Residue replacements in a minibinder against a resolvase HTH domain-containing protein

The binder covered a mostly helical surface, with a nonpolar center and polar edges, on a resolvase HTH domain-containing protein from Methanobacteriaceae. All structures and binding outcomes here were predicted from models of the two proteins together, not measured.

Target, possibly one domain of the full protein: MISLGSGSLLKDDNTVKEEIYVNKPLSFSRIMELLEEYPHLKKITIPTSLFARISPKYLQALEELGVTVVSIEKKGRPKKYSEKDTHKVHDLLKSGYSPREISENLDIPLKTVYYLKKSPLKPGRKNKYTTDTVNEVKNLYKQGVSAKDISSKLDIPLRTVYSLLKR

Starting binder, 74 residues in three helices: MEEELSEEEIEERKKRLAKLFDKLFAYLRNGDGDDELEEAEEEFEEYADAFHGASDEQFENMSKFFEALIKLNQ

Co-folded model of the target and the binder:
Amino acid sequence: MISLGSGSLLKDDNTVKEEIYVNKPLSFSRIMELLEEYPHLKKITIPTSLFARISPKYLQALEELGVTVVSIEKKGRPKKYSEKDTHKVHDLLKSGYSPREISENLDIPLKTVYYLKKSPLKPGRKNKYTTDTVNEVKNLYKQGVSAKDISSKLDIPLRTVYSLLKR
Amino acid sequence: MEEELSEEEIEERKKRLAKLFDKLFAYLRNGDGDDELEEAEEEFEEYADAFHGASDEQFENMSKFFEALIKLNQ
């Protein structure tokens, strides 16, 4: 005889949870499912965009049960990356590298490259000198053009020309 | 402490559920229903199953949610 536990639950973790994160609209049906699945529920954390869509009646009803709904700003999946990483990704894109090549060159996940690709560059930092400009300075120098002439031709301060050549 | 429900307790829960859904259906008929409450009426048997098999605490929580919604619509 196989013993079938009609009250057997797949996960005991759900029955003791008091806080959950929900990344779906809190519809009537969804709330009923949550109250059944989490009998000790006291707090629901939900992204701000979905929080704005919740019926005020549902929020008040949940509050009367002692269930608090708190909004949180979720940024998606990527780790925090610096502006330096973002500039490197944009520079390589402008130089004609594919996102896959950028992922390999910078040793960062491909999905992170797409994320950083969509991030705006801050003005004043990357706009001064592109990879194309650095390469042009180096090419002119190899052709025998003096750093002074390169500075004049490209309208770049002489000390900056030397800095770019050291790269 | 979670005990199995007797047949009498199950029947009492069915009666309470029917009363709660009657009140919610009246809310929908008054033209103030959300699209989600209209969907809930279509899925009535699923919600009845949730109440029927719930522990005492789960049933009380779900019943309180219903009662709060009914109160807010009066």
């Amino acid at each position: 005889m196989i013993s079938l536990g009609s009250g057997s639950l797949l996960k005991d973790d759900n029955t003791v949870k008091e806080e959950i994160y929900v990344n779906k609209p809190l519809s009537f049906s969804r709330i009923m499912e949550l109250l059944e699945e989490y009998p000790h529920l006291k707090k629901i954390t939900i992204p701000t965009s979905l929080f704005a869509r919740i019926s005020p009646k549902y929020l008040q009803a949940l509050e009367e049960l002692g269930v608090t709904v708190v909004s949180i700003e979720k940024k998606g999946r990527p780790k925090k990356y610096s502006e330096k990483d973002t500039h490197k990704v944009h520079d390589l894109l402008k130089s004609g590298y594919s996102p896959r090549e950028i992922s390999e060159n910078l040793d960062i996940p491909l999905k992170t490259v797409y994320y950083l690709k969509k991030s705006p560059l801050k003005p004043g930092r990357k706009n001064k000198y592109t990879t194309d400009t650095v390469n042009e300075v180096k090419n002119l120098y190899k052709q025998g053009v003096s750093a002074k002439d390169i500075s004049s031709k490209l309208d770049i301060p002489l000390r900056t020309v030397y800095s770019l050549l050291k790269r | 402490m979670e005990e199995e429900l007797s047949e009498e307790e199950i029947e009492e829960r069915k009666k309470r559920l029917a009363k709660l859904f009657d009140k919610l259906f009246a809310y929908l008929r008054n033209g103030d229903g959300d699209d989600e409450l209209e969907e809930a009426e279509e899925e009535f048997e699923e919600y009845a199953d949730a109440f029927h098999g719930a522990s005492d605490e789960q049933f009380e929580n779900m019943s309180k949610f219903f009662e709060a919604l009914i109160k807010l619509n009066q």

The binder's third helix lay across target Phe28, Met32, Ala61 and Leu65, while its second passed target Ser29. Each trial was compared with the baseline, the best design up to that point. Below, residues belong to the binder unless marked as the target's.

Trial 1 put aspartate in place of Glu57, which hydrogen-bonded to target His40, and histidine in place of Phe66, which packed against target Phe28 and Met32. The pair was computed to be unfavorable, with no reliable binding arrangement. A shorter acid might have missed its partner, or polar histidine might have suited the greasy patch poorly.

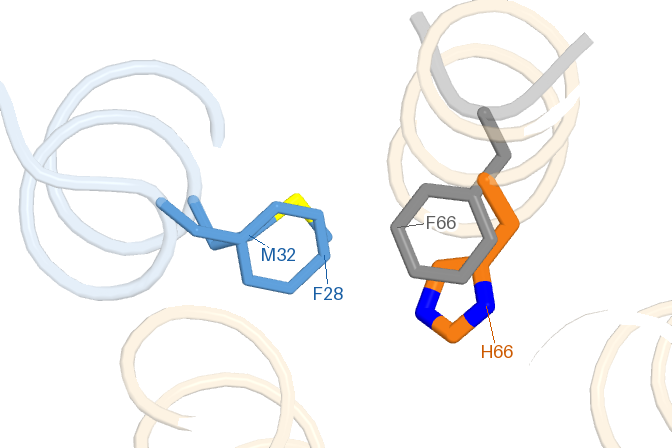
Histidine in place of Phe66 near target Phe28 and Met32, laid onto the earlier pose, with the old side chain gray, the new orange and target residues blue. Throughout, dashed lines are the polar contacts of just the one model drawn; the text goes by what most predictions agree on, which may be fewer bonds.

Trial 2 introduced aspartate for Glu46, tryptophan for Gln58, glutamate for Lys64 and tyrosine for Leu72. Glu46 had no lasting contact, Gln58 bonded to the backbone of target Glu36 and touched target Pro39, Lys64 lay on target Leu65, and Leu72 met target Lys57 and Gln60. The set was computed to be unfavorable. The binder's placement became uncertain, perhaps through added bulk or the charge reversal near target Glu64.

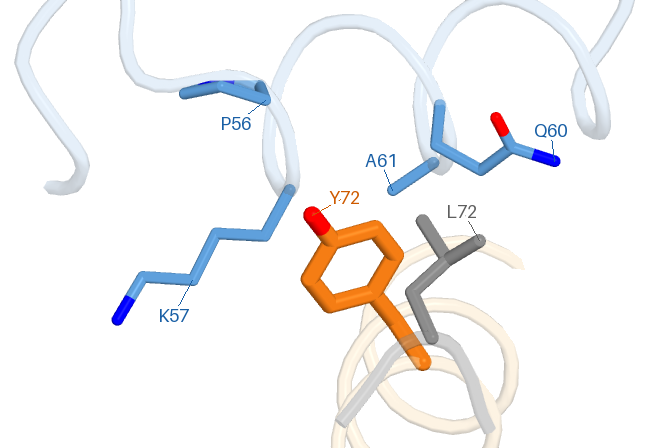
Tyrosine in place of Leu72, with target Pro56, Lys57, Gln60 and Ala61.

Trial 3 put valine in place of Phe65, whose ring sat among target Phe28, Ile31, Met32, Leu35, Tyr58, Ala61, Leu62 and Leu65. This replacement was computed to be unfavorable and left no dependable pose. Valine, though nonpolar, was probably too small to fill that hollow.

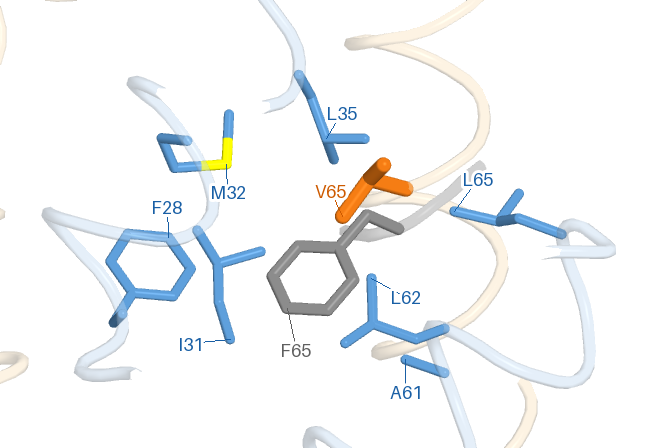
Valine in place of Phe65, with target Phe28, Ile31, Met32, Leu35, Ala61, Leu62 and Leu65.

Trial 4 placed isoleucine at Asp34, a loop residue that grazed target Ser55 and Tyr58, and tyrosine at Ala40, which rested on target Phe28. Together they were computed to be unfavorable, and the model could not place the binder with confidence. The tyrosine may have crowded target Phe28, or the loop may have tolerated isoleucine badly.

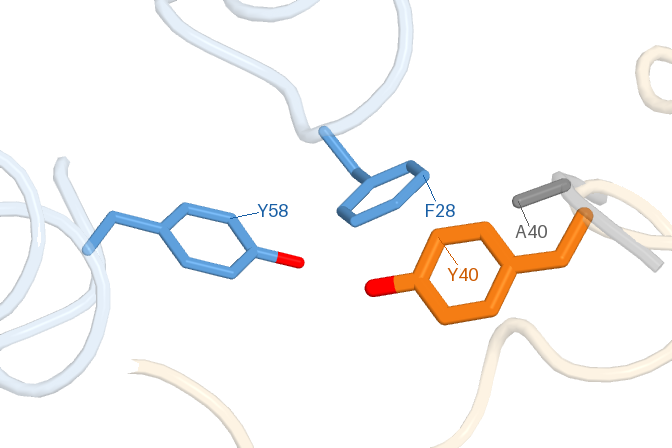
Tyrosine in place of Ala40, laid onto the earlier pose, with target Phe28 and Tyr58.

Trial 5 put glutamine in place of Glu43, which only brushed target Ser29. The effect was computed to be roughly neutral, and the baseline stayed. Gln43 hydrogen-bonded to that serine, but Glu36 lost touch with target Ser27. A new bond at a wet edge may gain little, since it displaces bonds to water.

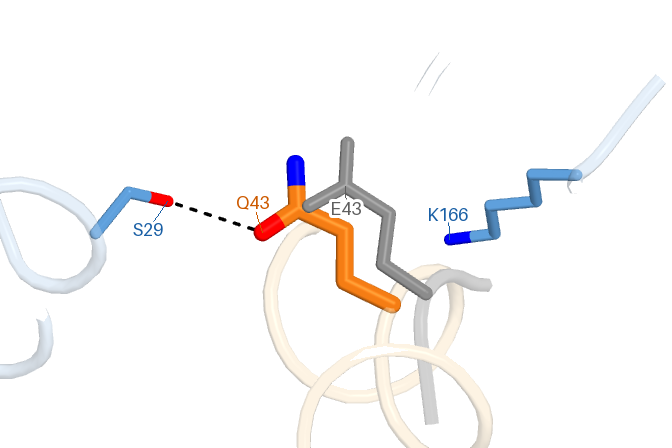
Glutamine in place of Glu43, with target Ser29 and Lys166 and the old binder laid onto the new pose.

Trial 6 used methionine in place of Glu36, a loop residue against target Ser27, and leucine in place of Glu43, beside target Ser29. The combination was computed to be unfavorable. No trustworthy pose emerged, possibly because greasy side chains of this length were poor neighbors for the serine hydroxyls.

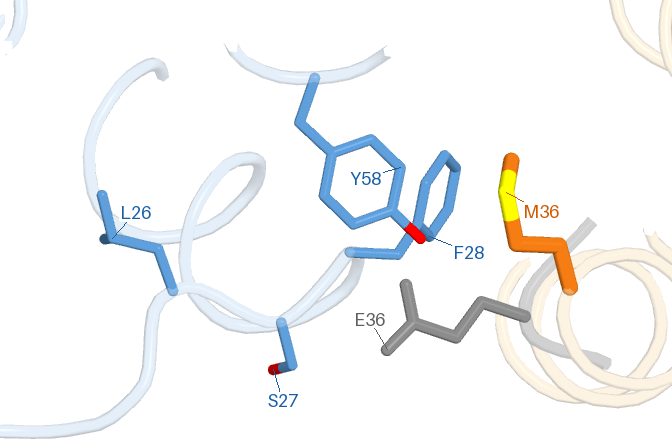
Methionine in place of Glu36, with target Leu26, Ser27, Phe28 and Tyr58.

Trial 7 put glutamate in place of Asp34, at the fringe of target Ser55 and Tyr58, and histidine in place of Ala68, which packed on target Ala61 and Glu64. These were computed to be unfavorable, with the docking again unresolved. A ring may not have fitted where the helices came close, although the loop replacement could also have mattered.

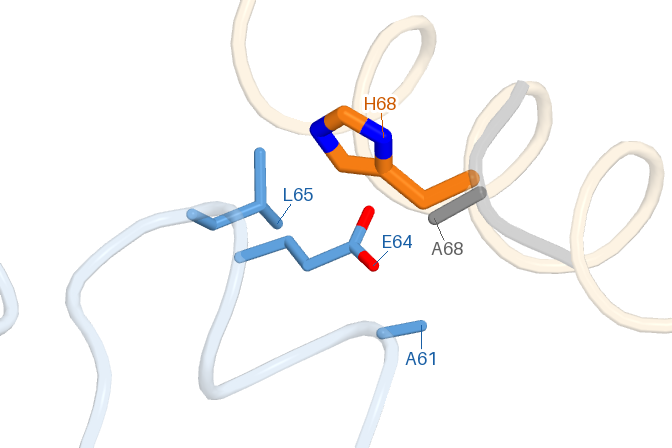
Histidine in place of Ala68, with target Ala61, Glu64 and Leu65.

Trial 8 put alanine in place of Glu43, in faint contact with target Ser29, and arginine in place of Glu46, which had no steady partner. The pair was computed to be favorable and became the baseline. In a shifted pose, Ala43 packed on target Phe28 and Ser29, and Arg46 hydrogen-bonded to that serine. Glu39 reached target Ser27 and Ser29, and Tyr47 gave up its bond to target Ser29 while meeting target Glu33. Glu36 and Leu37 lost contacts. A small residue may have let the second helix settle closer while the long arginine reached across.

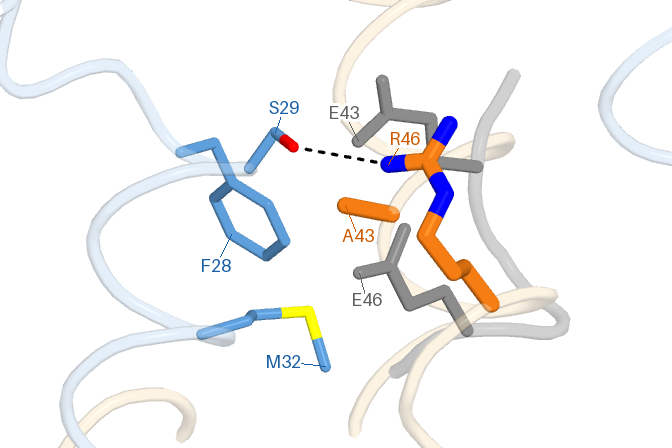
Alanine in place of Glu43 and arginine in place of Glu46, with target Phe28, Ser29 and Met32 and the old binder laid onto the new pose.

Trial 9 put glutamine in place of Glu42, which was free of the target, and valine in place of Ala43, against target Phe28 and Ser29. The outcome was computed to be strongly unfavorable. Val43 kept the same partners and Gln42 found none, so contacts did not explain the drop. Valine's branching near the backbone, awkward in a helix, was one possible cause.

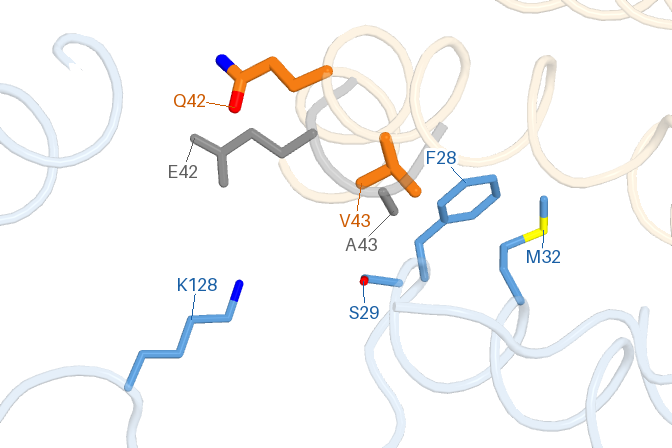
Valine in place of Ala43 and glutamine in place of Glu42, with target Phe28, Ser29, Met32 and Lys128.

Trial 10 introduced asparagine for Glu41 and leucine for Glu45, second-helix residues without regular target contact. This was computed to be unfavorable. Neither new residue engaged the target, but the pose moved and Glu39 left target Ser27 and Ser29. Asparagine, a weak helix former, or the loss of charge may have acted indirectly.

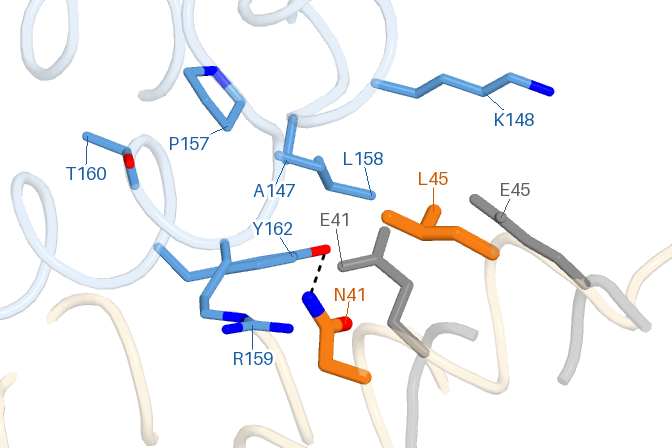
Asparagine in place of Glu41 and leucine in place of Glu45, with target Ala147, Lys148, Pro157, Leu158, Arg159, Thr160 and Tyr162.

Trial 11 put methionine in place of Leu24 and serine in place of Ala40, both of which packed on target Phe28. The replacements were computed to be unfavorable. As the pose shifted, Met24 only skimmed that ring, Ser40 and Ala43 lost it, and Glu39 left the target serines, although Phe65 gained target Tyr58. Thinner nonpolar cover over target Phe28 was a likely cost.

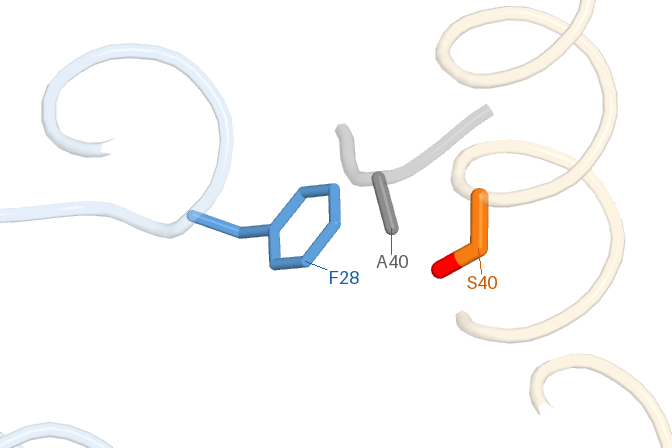
Serine in place of Ala40, with target Phe28.

Trial 12 put histidine in place of Arg46, the hydrogen-bond partner of target Ser29. It was computed to be unfavorable. His46 held no contact, the pose changed, and Gln58 slipped off target Pro39. Histidine was probably too short to span the gap, which supported a role for the arginine itself.

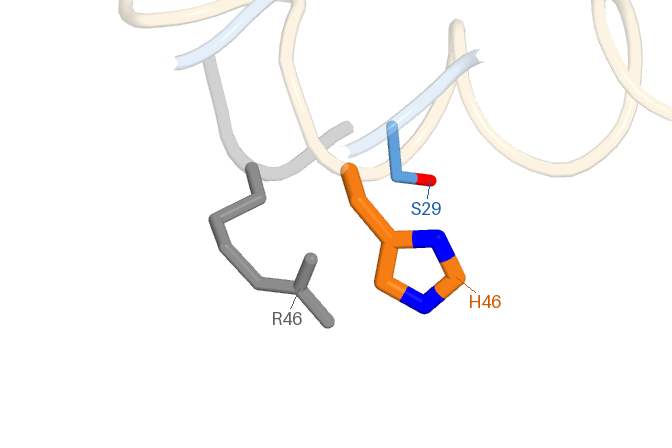
Histidine in place of Arg46, with target Ser29.

Trial 13 put histidine in place of Met1, at the chain's tip and clear of the target. It was computed to be about neutral and was not kept. His1 also stayed clear, consistent with the lack of effect.

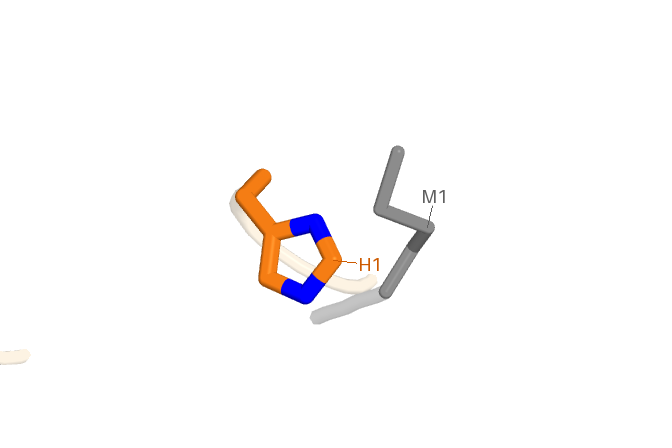
Histidine in place of Met1, with the old binder laid onto the new pose and no target residue near enough to draw.

Trial 14 put tyrosine in place of Ala54, which lay in the loop before the third helix without a stable contact. This was computed to be favorable and was carried forward. Tyr54 packed on target Glu36, and in the altered pose Asp34 formed a salt bridge with target Lys57 while binder Glu36 bonded to target Ser55. Leu24 left target Phe28, and Glu39 left target Ser27 and Ser29. The ring probably extended the interface to a surface beyond alanine's reach.

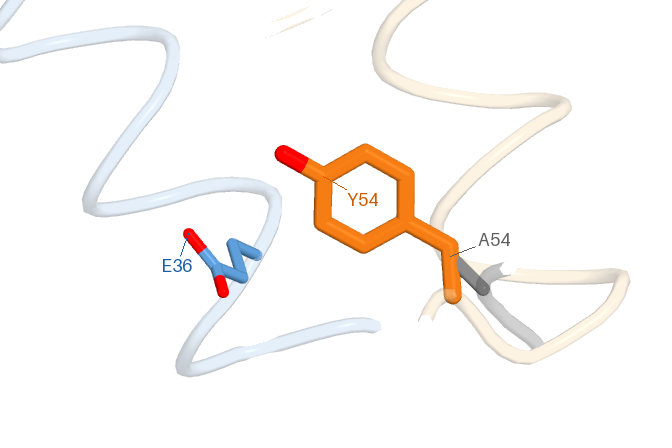
Tyrosine in place of Ala54, with target Glu36 and the old binder laid onto the new pose.

Trial 15 combined histidine in place of the noncontacting Met1 with glutamine in place of Lys64, which lay on target Leu65. The pair was computed to be favorable, and both entered the baseline. Gln64 kept that contact, His1 made none, and Met62 gained target Leu35. Histidine's earlier neutrality pointed tentatively to the glutamine, which may have allowed snugger packing of the third helix.

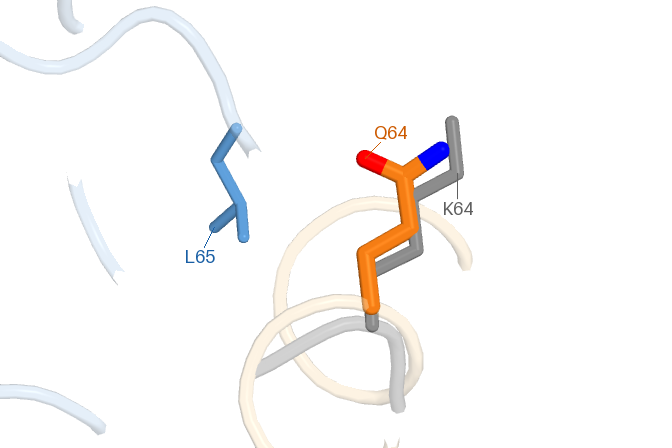
Glutamine in place of Lys64, with target Leu65.

Trial 16 put glutamine in place of Glu39 and arginine in place of Gln64. By then Glu39 packed on target Phe28 and hydrogen-bonded to its backbone and to target Tyr58, while Gln64 touched target Leu65. The result was computed to be essentially neutral, so neither was retained. Gln39 lost only the backbone bond, and Arg64 added one to the backbone of target Glu64. The loss and gain may have canceled.

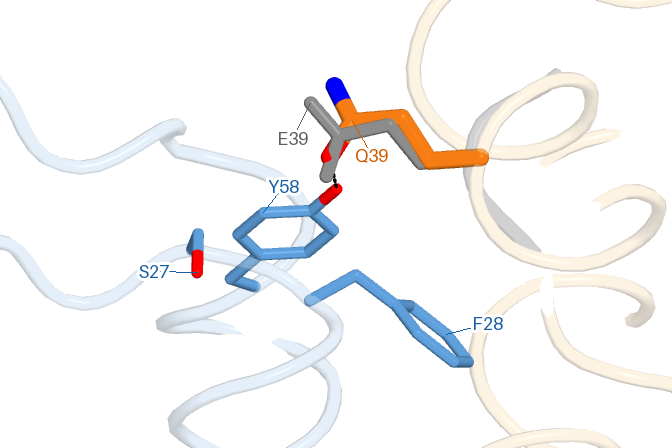
Glutamine in place of Glu39, with target Ser27, Phe28 and Tyr58.

Trial 17 put proline in place of Asn30, a first-helix residue with no persistent target contact. It was computed to be markedly unfavorable. Pro30 also made no contact. Elsewhere, Leu69 and Asn73 gained packing on target Ala61 and Lys57 respectively, while binder Glu36 lost its packing on target Lys57 and Gln58 its packing on target Glu36. Proline cannot donate a backbone hydrogen bond and may have distorted the helix and the following loop.

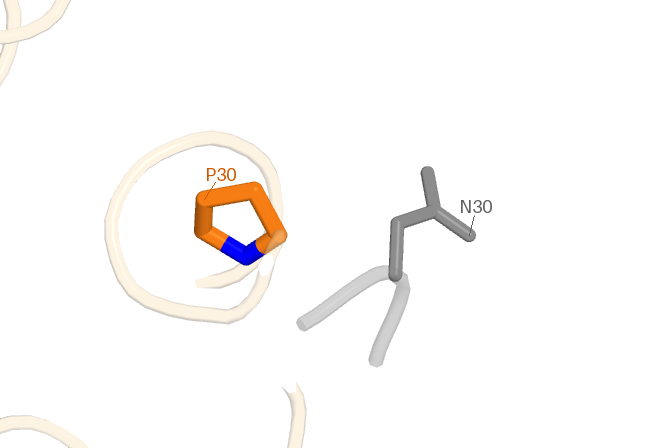
Proline in place of Asn30, with the old binder laid onto the new pose and no target residue within drawing range.

Trial 18 introduced leucine for Tyr27, isoleucine for Ala40, arginine for Glu57 and serine for Ala68. Tyr27 had no steady contact, Ala40 touched target Phe28, Glu57 lay on target Pro39 and His40, and Ala68 met target Ala61 and Glu64. The set was computed to be favorable and was adopted. Leu27 stayed off the target, Ile40 packed on target Phe28, Arg57 added a hydrogen bond to target His40, and Ser68 bonded to target Glu64. The pose shifted, bringing Leu24 back to target Phe28, Ala43 to target Ser29 and Tyr47 to target Glu33, while the loop's links to target Lys57 and Ser55 disappeared. Fuller packing and the edge bonds plausibly helped, but no replacement was isolated.

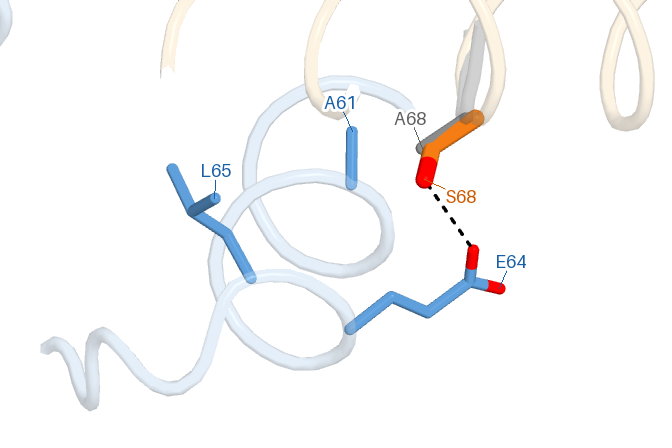
Serine in place of Ala68, with target Ala61, Glu64 and Leu65.

That design was the best overall, computed to be far more favorable than the start and with a confidently modeled interface. It carried His1, Leu27, Ile40, Ala43, Arg46, Tyr54, Arg57, Gln64 and Ser68.

Final binder: HEEELSEEEIEERKKRLAKLFDKLFALLRNGDGDDELEEIEEAFERYADAFHGYSDRQFENMSQFFESLIKLNQ

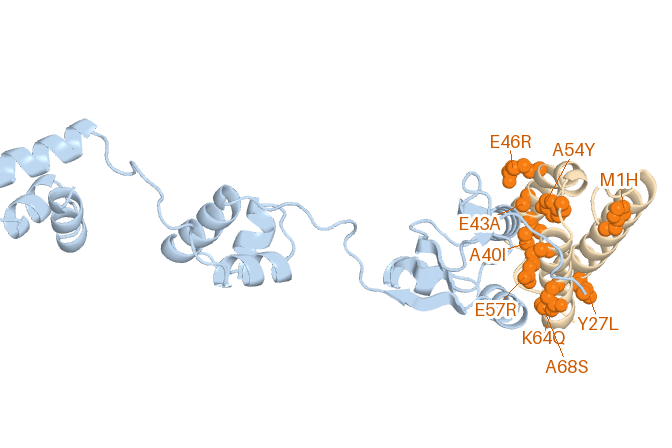
The final complex, with the target pale blue, the binder pale orange and side chains that differ from the start as orange spheres.

The predictions favored a nonpolar core around target Phe28 and Met32. A large ring at binder position 65 reached target Phe28, Ile31, Leu35 and Ala61, supported by Met62, Phe66 and Leu69, while Phe21, Leu24, Ile40 and Ala43 added cover over target Phe28. At the edges, they favored a long hydrogen-bond donor at position 46 for target Ser29 and tyrosine at 54 against target Glu36. Arg57 at target His40, Gln64 at target Leu65 and a small Ser68 at target Glu64 were favored only within groups of replacements. Gln58, Asn61 and Asn73 supplied further polar contacts from the original design.

The clearest things to avoid in these predictions were shrinking Phe65 to valine, shortening Arg46 to histidine and putting proline at position 30. With less certainty, because other replacements came along, they disfavored serine or tyrosine at 40, valine or leucine at 43, and histidine at 66 or 68.